# Mutations in a nanobody directed at a Xanthobacteraceae ACT domain

A protein surface where a helix lies alongside an exposed β-strand poses a mixed chemical problem. Backbone groups need precisely placed hydrogen-bond partners, apolar side chains need shelter from water, and nearby charges must remain solvated or paired. The site considered here, on an ACT domain-containing protein from Xanthobacteraceae, is of this kind. All structures and binding effects below are model predictions, and experiments might show otherwise.

Target sequence: MAYRLRLEVHGVEAAIRALDLLHRLDVAMLELETARRDDGFLVHLSYEATGQDAARHIAVRIGQIVGVKTVELVPFPPRDDALPPAAAPTAALSARC

Starting nanobody (VHH): QVQLQESGGGLVQPGGSLRLSCAASGRLSSSDNMSWFRQAPGKEREFVAVASRGNRLLFYADSVQGRFTVSRDDAKNTVYLQMNSLKPEDTAVYYCAIVRDILYPERADYWGQGTQVTVSA

Predicted starting complex, target first:
């Protein structure tokens, strides 16, 4: 199953460590989106896990990385909760790894 | 001893929003996670959301993911639950709780009294 994390990180170094962790854990990464913010980076990271328990373990490991401020499980694919329920899909920046 | 006091429940129309608050009185340890559970009539109490100290880890039940947002203010020992796009199936008593192990968020050590949320036309 696919899961998505919203990461708030202090700098790009923490995002690199998060990707390196997924690689070392042999976690299949699906999508990576990044955006610069005033106080760091916002990263959306999608990956495969066997279930929610496994997805939470991966998220906890990422949360232990120096420079990671927040790790939040979010819907996959992403949605915009600010729009009415019948809204068209909201675009996000996408990159494949 | 930790005491938890929920507030913010009420009656709301489908598609509406509510924000719940829960203040902890007493000392929380750095490993205490603040969480929300709910219990609908005739159903078992179920996990809704959990926030670790500093909002470093935020997890949700599948049924509310994308609609609910949990956050905490450590200075006030308070956790919040922003509930958007509410559905009638979200009708329940919502409980604040303390969870020691965020990997097992369904296991709570302390519970509040609960606040009623009713979603109906």
């Amino acid at each position: 199953m696919a899961y998505r994390l919203r990461l708030e990180v202090h700098g790009v170094e923490a995002a690199i460590r998060a990707l390196d962790l997924l690689h070392r854990l042999d976690v299949a990464m699906l999508e990576l989106e990044t955006a610069r913010r005033d106080d760091g980076f916002l990263v959306h990271l999608s990956y495969e896990a066997t279930g929610q328990d496994a997805a939470r373990h991966i998220a906890v490991r990422i949360g232990q990385i120096v420079g990671v401020k927040t790790v939040e499980l979010v819907p996959f694919p992403p949605r915009d909760d600010a729009l009415p329920p019948a809204a068209a899909p909201t675009a996000a920046l996408s990159a494949r790894c | 001893q930790v005491q938890l006091q929920e507030s913010g429940g009420g009656l709301v129309q489908p598609g509406g929003s509510l924000r719940l608050s829960c203040a902890a009185s007493g000392r929380l340890s750095s490993s205490d996670n603040m969480s929300w559970f709910r219990q609908a009539p005739g159903k078992e109490r179920e996990f809704v959301a959990v926030a670790s100290r500093g909002n470093r880890l935020l997890f949700y039940a599948d049924s509310v993911q994308g609609r609910f947002t949990v956050s905490r203010d450590d200075a006030k020992n308070t956790v919040y639950l922003q509930m958007n796009s509410l559905k009638p199936e979200d009708t329940a008593v919502y409980y604040c709780a303390i969870v020691r192990d965020i990997l097992y968020p369904e296991r709570a050590d302390y519970w509040g009294q609960g606040t009623q949320v009713t979603v109906s036309a």

Numbering is sequential along each chain and follows no antibody scheme. In the starting complex, the binder's CDR2 pairs with the target strand around V71 and L73, while CDR3 meets the helix carrying target R56, H57 and V60. Mutations are always in the binder, and each round is compared with the parent sequence, the best design up to that point.

## Round 1: F59Q

Binder F59, in CDR2, lies between helix and strand against target R56, A59, V60 and L73. Owing to F59Q, the complex is predicted to weaken sharply, and the parent sequence is kept. The variant cannot be placed reliably on the target. A flexible, polar amide is probably a poor substitute for a flat ring on this largely apolar surface.

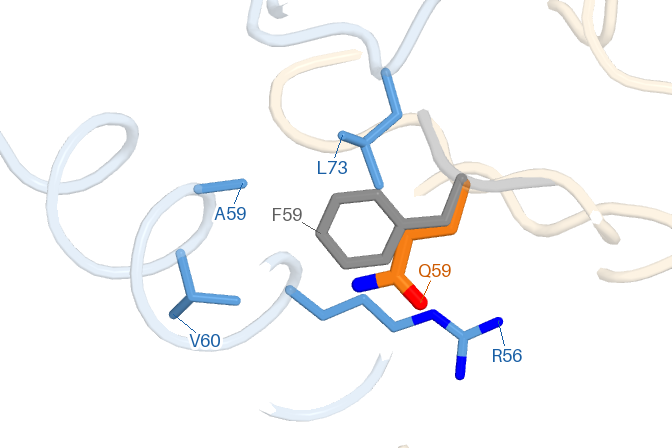
F59Q overlaid on the parent structure near target R56, A59, V60 and L73, with the old side chain gray, the new one orange and target residues blue. Dashes in these pictures mark polar contacts in a single prediction; the text goes by what most predictions agree on, which may be fewer bonds.

## Round 2: P105L

Binder P105, in CDR3, rests against target R56. It would seem that P105L leaves predicted affinity much higher, and the variant becomes the parent sequence.

Leucine touches the same arginine. Elsewhere, binder R56 gains a hydrogen bond to the target K69 backbone, binder D62 gains one to target Y3, and binder F59 reaches target V71. Binder L57 loses target V60, and the salt bridge from binder E106 to target R56 disappears. Removing proline's constraint may let the loop, and with it the interface, settle differently.

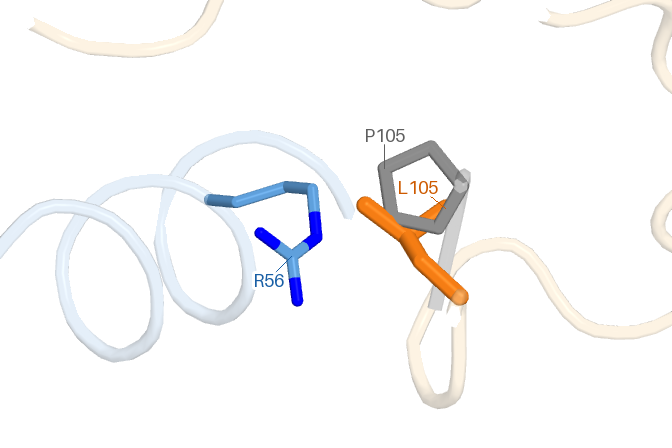
P105L beside target R56.

## Round 3: L58M

Binder L58 forms backbone hydrogen bonds with target V71 and L73, and its side chain leans on target E72. On a first reading of the model, L58M seems to hurt binding, so leucine stays. Methionine keeps the same contacts, which therefore do not explain the loss. Its greater flexibility may make it costlier to hold in place.

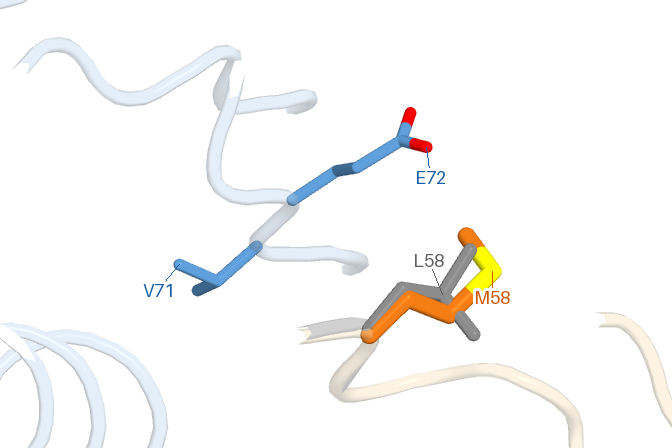
L58M with target V71 and E72.

## Round 4: F59Y

In the parent sequence, binder F59 now contacts target R56, A59, V60 and V71. The computed outcome of F59Y is a strong destabilization of the complex, and the mutation is discarded. No dependable binding arrangement emerges. Since tyrosine adds only a hydroxyl, the likely problem is lack of room or of a polar partner at the ring's tip.

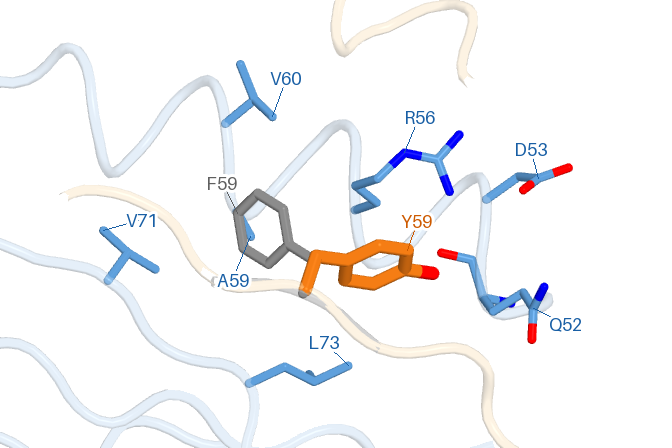
F59Y superimposed on the parent structure, among target residues including R56, A59, V60, V71 and L73.

## Round 5: N55T

Binder N55, in CDR2, only grazes target T70. With N55T, the modelled complex weakens greatly, and asparagine is retained. The variant's position on the target is uncertain, which so marginal a contact does not explain. Asparagine readily adopts turn conformations that β-branched threonine disfavors, so the effect may arise in the loop's shape.

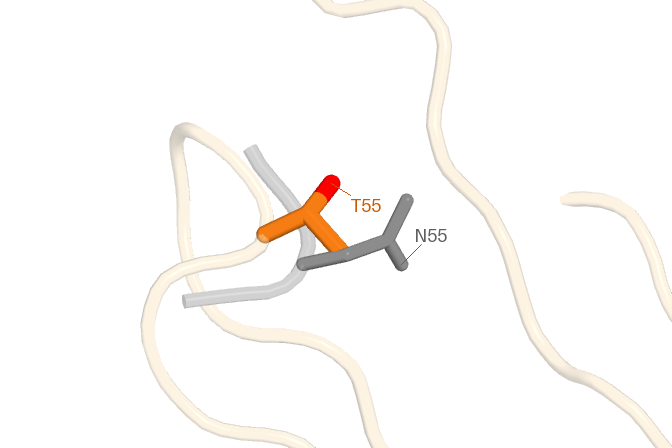
N55T, with no target residue near enough to be drawn.

## Round 6: R56H

Binder R56, in CDR2, hydrogen-bonds to the backbone of target G63, V68 and K69, while its own backbone pairs with target V71. R56H appears to leave predicted affinity far lower, and the parent sequence stands.

Histidine keeps the bonds to G63, K69 and V71 and rests against G63, but misses V68. Binder F59, D62 and I102 also lose contact with target V71, Y3 and V60, respectively. Arginine's reach and spread of hydrogen-bond donors probably suit these backbone carbonyls better than a short ring does.

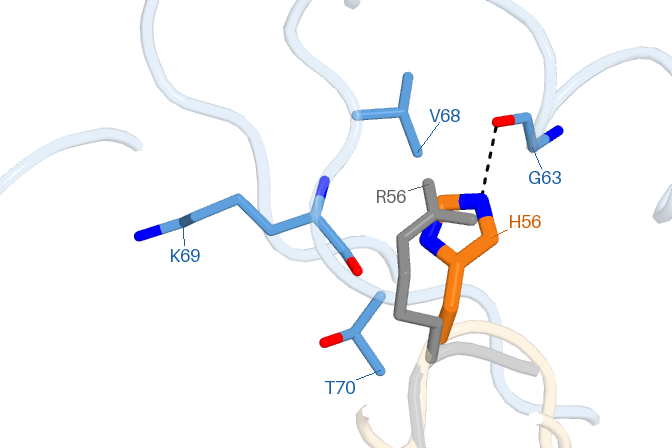
R56H with target G63, V68, K69 and T70.

## Round 7: L57P/L103E

Binder L57 touches target V71. Binder L103, in CDR3, covers target H57 and V60 and makes backbone-mediated hydrogen bonds with target R56 and H57. At first pass, L57P/L103E seems to hurt predicted binding severely, and neither mutation is kept. The model finds no convincing placement. Proline could distort the paired CDR2 strand, and glutamate would bring charge to an apolar contact, but the two effects cannot be separated.

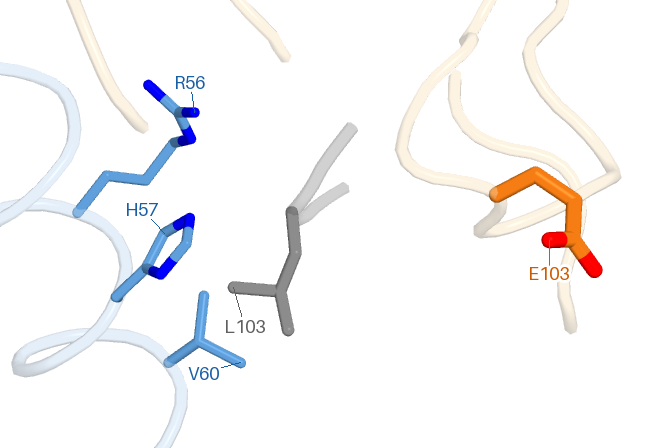
L103E overlaid on the parent structure near target R56, H57 and V60.

## Round 8: L58H/I102D

Binder L58 pairs with the target strand and touches E72 there. Binder I102 sits against target V60 and makes a backbone-mediated hydrogen bond with target R56. The predicted outcome of L58H/I102D is a much less stable complex, so the parent sequence is unchanged. The binding geometry is left unresolved. Both mutations exchange hydrocarbon for polar groups, and aspartate beside a valine could be costly to desolvate, though either may be responsible.

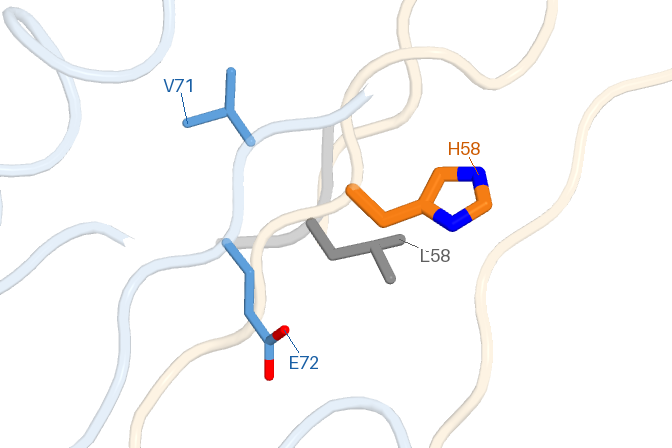
L58H with target V71 and E72.

## Round 9: L103V

Binder L103 lies across target H57 and V60, with backbone-mediated hydrogen bonds to target R56 and H57. Owing to L103V, the computed complex weakens markedly, and leucine remains.

Valine still touches H57 and V60 but loses the hydrogen bond with H57. Binder Y104 picks up target D53, binder F59 loses target V71, and binder D62 gives up target Y3 while changing how it bonds to target Q52. The shorter, β-branched side chain may seat CDR3 differently on the helix.

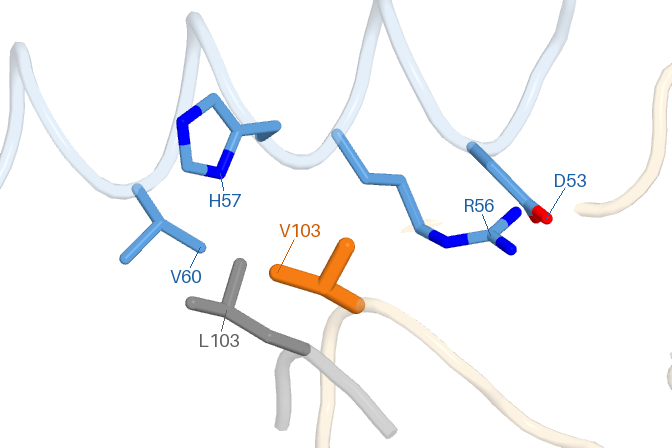
L103V with target D53, R56, H57 and V60.

## Round 10: R56L/L105Y

Binder R56 bonds to the target backbone at G63, V68, K69 and V71, and binder L105 rests on target R56. It would seem that R56L/L105Y lowers predicted affinity greatly, and the pair is dropped. No well-defined complex is obtained. Leucine at position 56 cannot donate side-chain hydrogen bonds, a plausible cause given round 6, although the tyrosine's contribution is unknown.

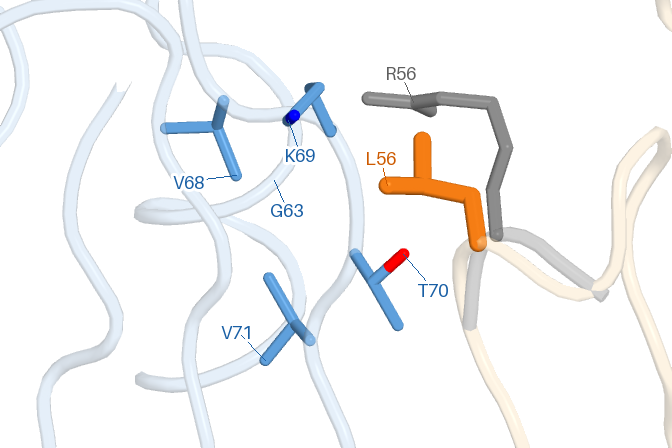
R56L with target G63, V68, K69, T70 and V71.

## Round 11: L57A/L58I

The adjacent binder leucines contact target V71 and E72, respectively, and L58 also pairs with the strand backbone. A first look at the prediction suggests that L57A/L58I badly hurts binding, so both leucines stay. The variant has no trustworthy docked position. Alanine removes apolar surface and isoleucine moves a branch next to the paired backbone, and either could loosen CDR2.

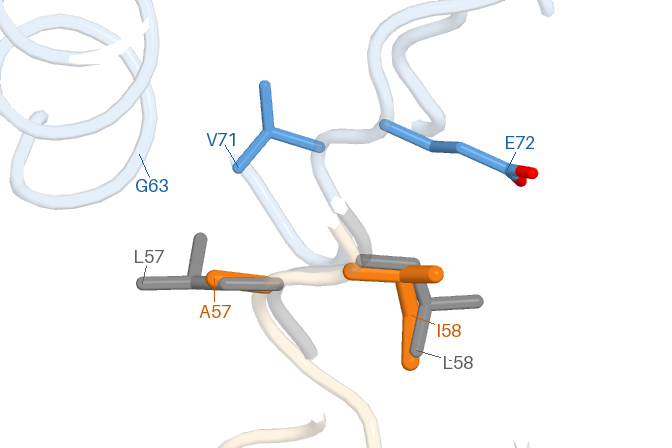
L57A/L58I with target G63, V71 and E72.

## Round 12: F59V

The ring of binder F59 spans target R56, A59, V60 and V71. The modelled outcome of F59V is a large loss of complex stability, and phenylalanine is kept. The nanobody cannot be located on the target with confidence. Valine is apolar but probably too small to fill the space. Together with glutamine and tyrosine, it suggests that this position selects for both shape and hydrophobicity.

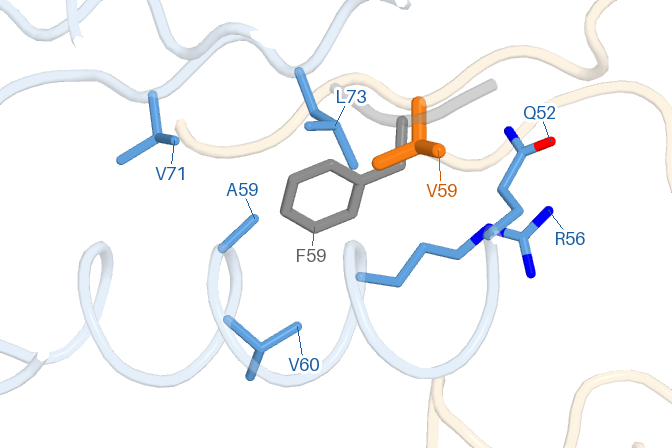
F59V with target Q52, R56, A59, V60, V71 and L73.

## Round 13: L57F

Binder L57 contacts only target V71 in the parent sequence. Owing to L57F, the complex is predicted to strengthen, and the mutation is carried forward alongside P105L. Phenylalanine keeps V71 and extends to target V60 and G63. The larger ring appears to bridge strand and helix, helped by the room that a glycine leaves on the helix surface.

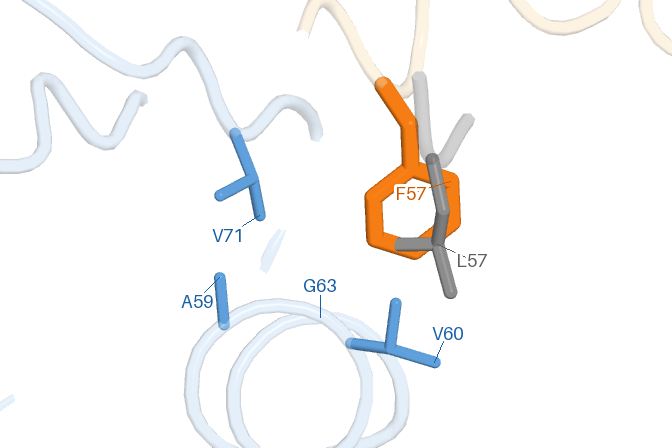
L57F with target A59, V60, G63 and V71.

## Round 14: F57H/L103A

Binder F57 touches target V60, G63 and V71, while binder L103 covers target H57 and V60. F57H/L103A appears to leave expected affinity much lower, and neither mutation is adopted. The model gives no reliable arrangement of the chains. A more polar ring and a truncated side chain would each reduce the apolar cover around target V60, but their shares in the loss are unknown.

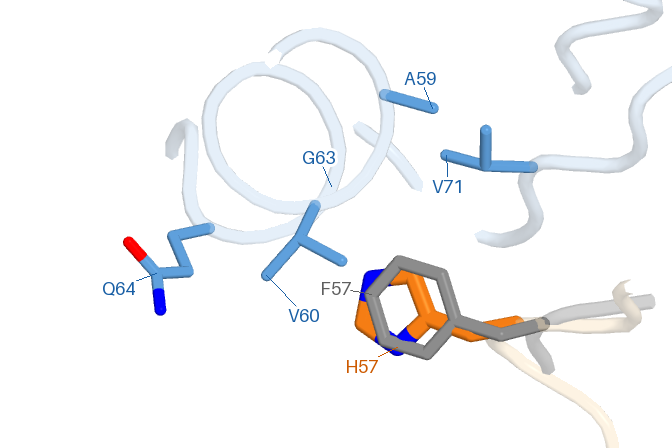
F57H with target A59, V60, G63, Q64 and V71.

## Round 15: R56I

Binder R56 bonds to the backbone of target G63, V68 and K69, and pairs with target V71. On a first reading of the model, R56I seems very harmful to binding, so arginine stays. The variant lacks a credible bound position. Isoleucine offers the target's carbonyls no side-chain donor, and this single mutation strengthens the inference that arginine's hydrogen bonds anchor the loop.

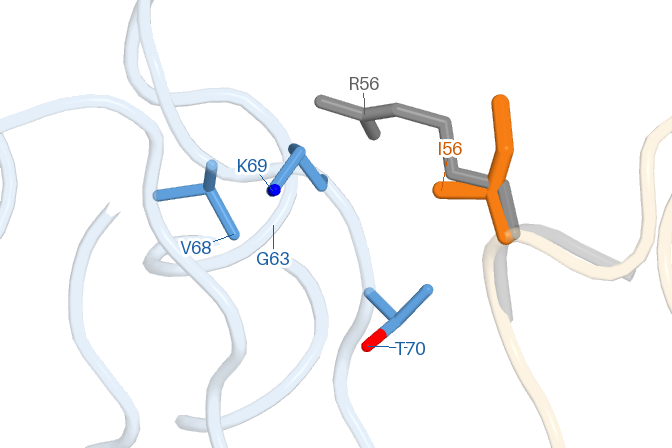
R56I with target G63, V68, K69 and T70.

## Round 16: S52A/I102L

Binder S52, in CDR2, has no persistent target contact. Binder I102 touches target V60 and makes a backbone-mediated hydrogen bond with target R56. The computed outcome of S52A/I102L is a more stable complex, and both mutations enter the parent sequence.

A52 likewise makes no lasting contact, and L102 keeps those of isoleucine. In the framework, binder Q65 gains a hydrogen bond to the target V74 backbone. Subtle changes in loop shape or fit may be responsible, but neither mutation can be credited alone.

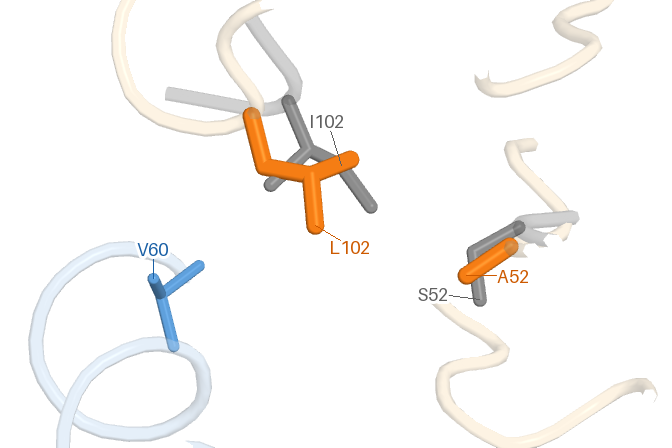
S52A/I102L with target V60.

## Round 17: F57N

Binder F57 now lies against target A59, V60 and V71. With F57N, the predicted complex weakens greatly, and the parent sequence is retained. Asparagine only brushes V71, and binder F59, Y60 and D62 lose contact with target A55, L73 and Y3, respectively. A small polar side chain probably leaves the apolar patch uncovered and loosens the neighboring interface.

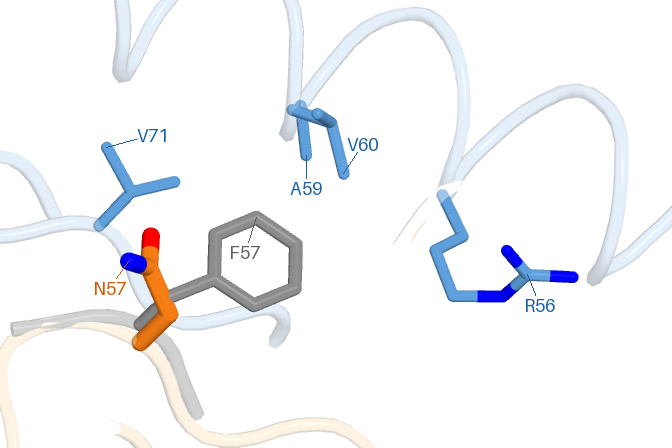
F57N with target R56, A59, V60 and V71.

## Round 18: F57L/L102I

Binder F57 contacts target A59, V60 and V71, and binder L102 touches target V60 and hydrogen-bonds with target R56. It would seem that the double reversion F57L/L102I leaves predicted affinity lower, and it is not kept. L57 reaches only V60, while I102 keeps its predecessor's contacts and also leans on target R56. Reduced coverage at position 57 would agree with round 13, although position 102 may contribute.

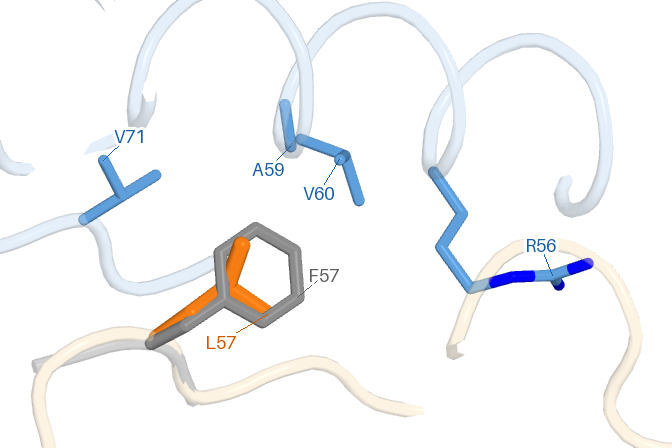
F57L with target R56, A59, V60 and V71.

## Round 19: F57I

Binder F57 bridges target A59 and V60 on the helix and V71 on the strand. At first pass, F57I seems to hurt modelled binding greatly, so phenylalanine remains. No reliable bound structure results. Leucine supports a defined complex at this position, so isoleucine's β-branched shape is a likelier cause than its size or hydrophobicity.

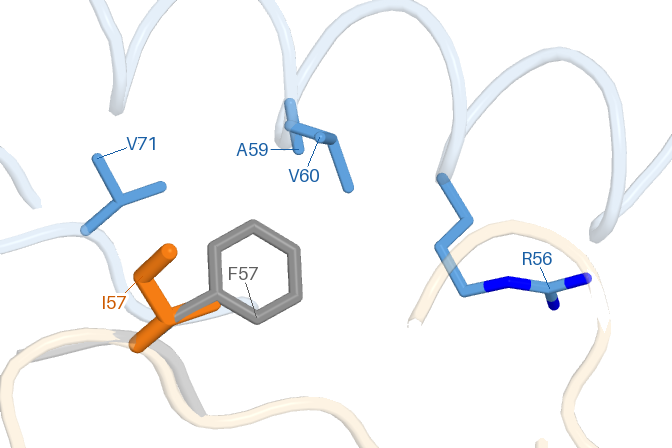
F57I with target R56, A59, V60 and V71.

## The S52A/L57F/I102L/P105L design

The best design is the round 16 variant. It is predicted to bind far better than the starting nanobody, and its interface is modelled with confidence.

Final sequence: QVQLQESGGGLVQPGGSLRLSCAASGRLSSSDNMSWFRQAPGKEREFVAVAARGNRFLFYADSVQGRFTVSRDDAKNTVYLQMNSLKPEDTAVYYCAIVRDLLYLERADYWGQGTQVTVSA

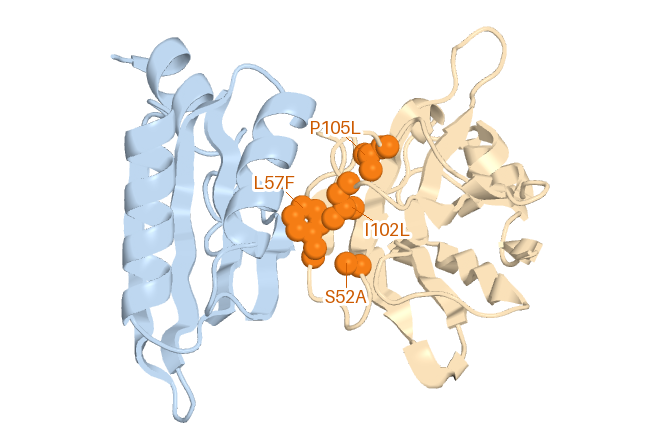
The whole final complex, with the target pale blue, the binder pale orange and side chains that differ from the start as orange spheres.

## What the predictions favor at this site

The predictions favor a CDR2 that pairs with the target strand at V71 and L73 through the backbone of binder positions 56 and 58. Position 56 calls for arginine, whose long side chain reaches the target backbone at G63 and V68. Positions 57 and 59 do best with phenylalanine, covering the apolar surface around target A59, V60, V71 and L73. Leucine is preferred at 58, as is asparagine at 55 despite its scant contact.

On the helix, the favored CDR3 carries leucine at 103 against target H57 and V60, and at 105 against target R56. Leucine at 102, beside target V60, is supported only together with alanine at 52. Binder framework residues Y60, D62, Q65 and G66 extend the interface over target Y3, Q52, L73 to P75 and R79, but are untested by mutation.

The changes to avoid are smaller or more polar side chains at 57 and 59, even tyrosine at 59, and the loss of arginine's donors at 56. Hydrophobicity alone is insufficient: isoleucine at 57 and valine at 59 or 103 are all predicted to weaken binding sharply, which suggests that apolar side chains must also match the shape of this surface.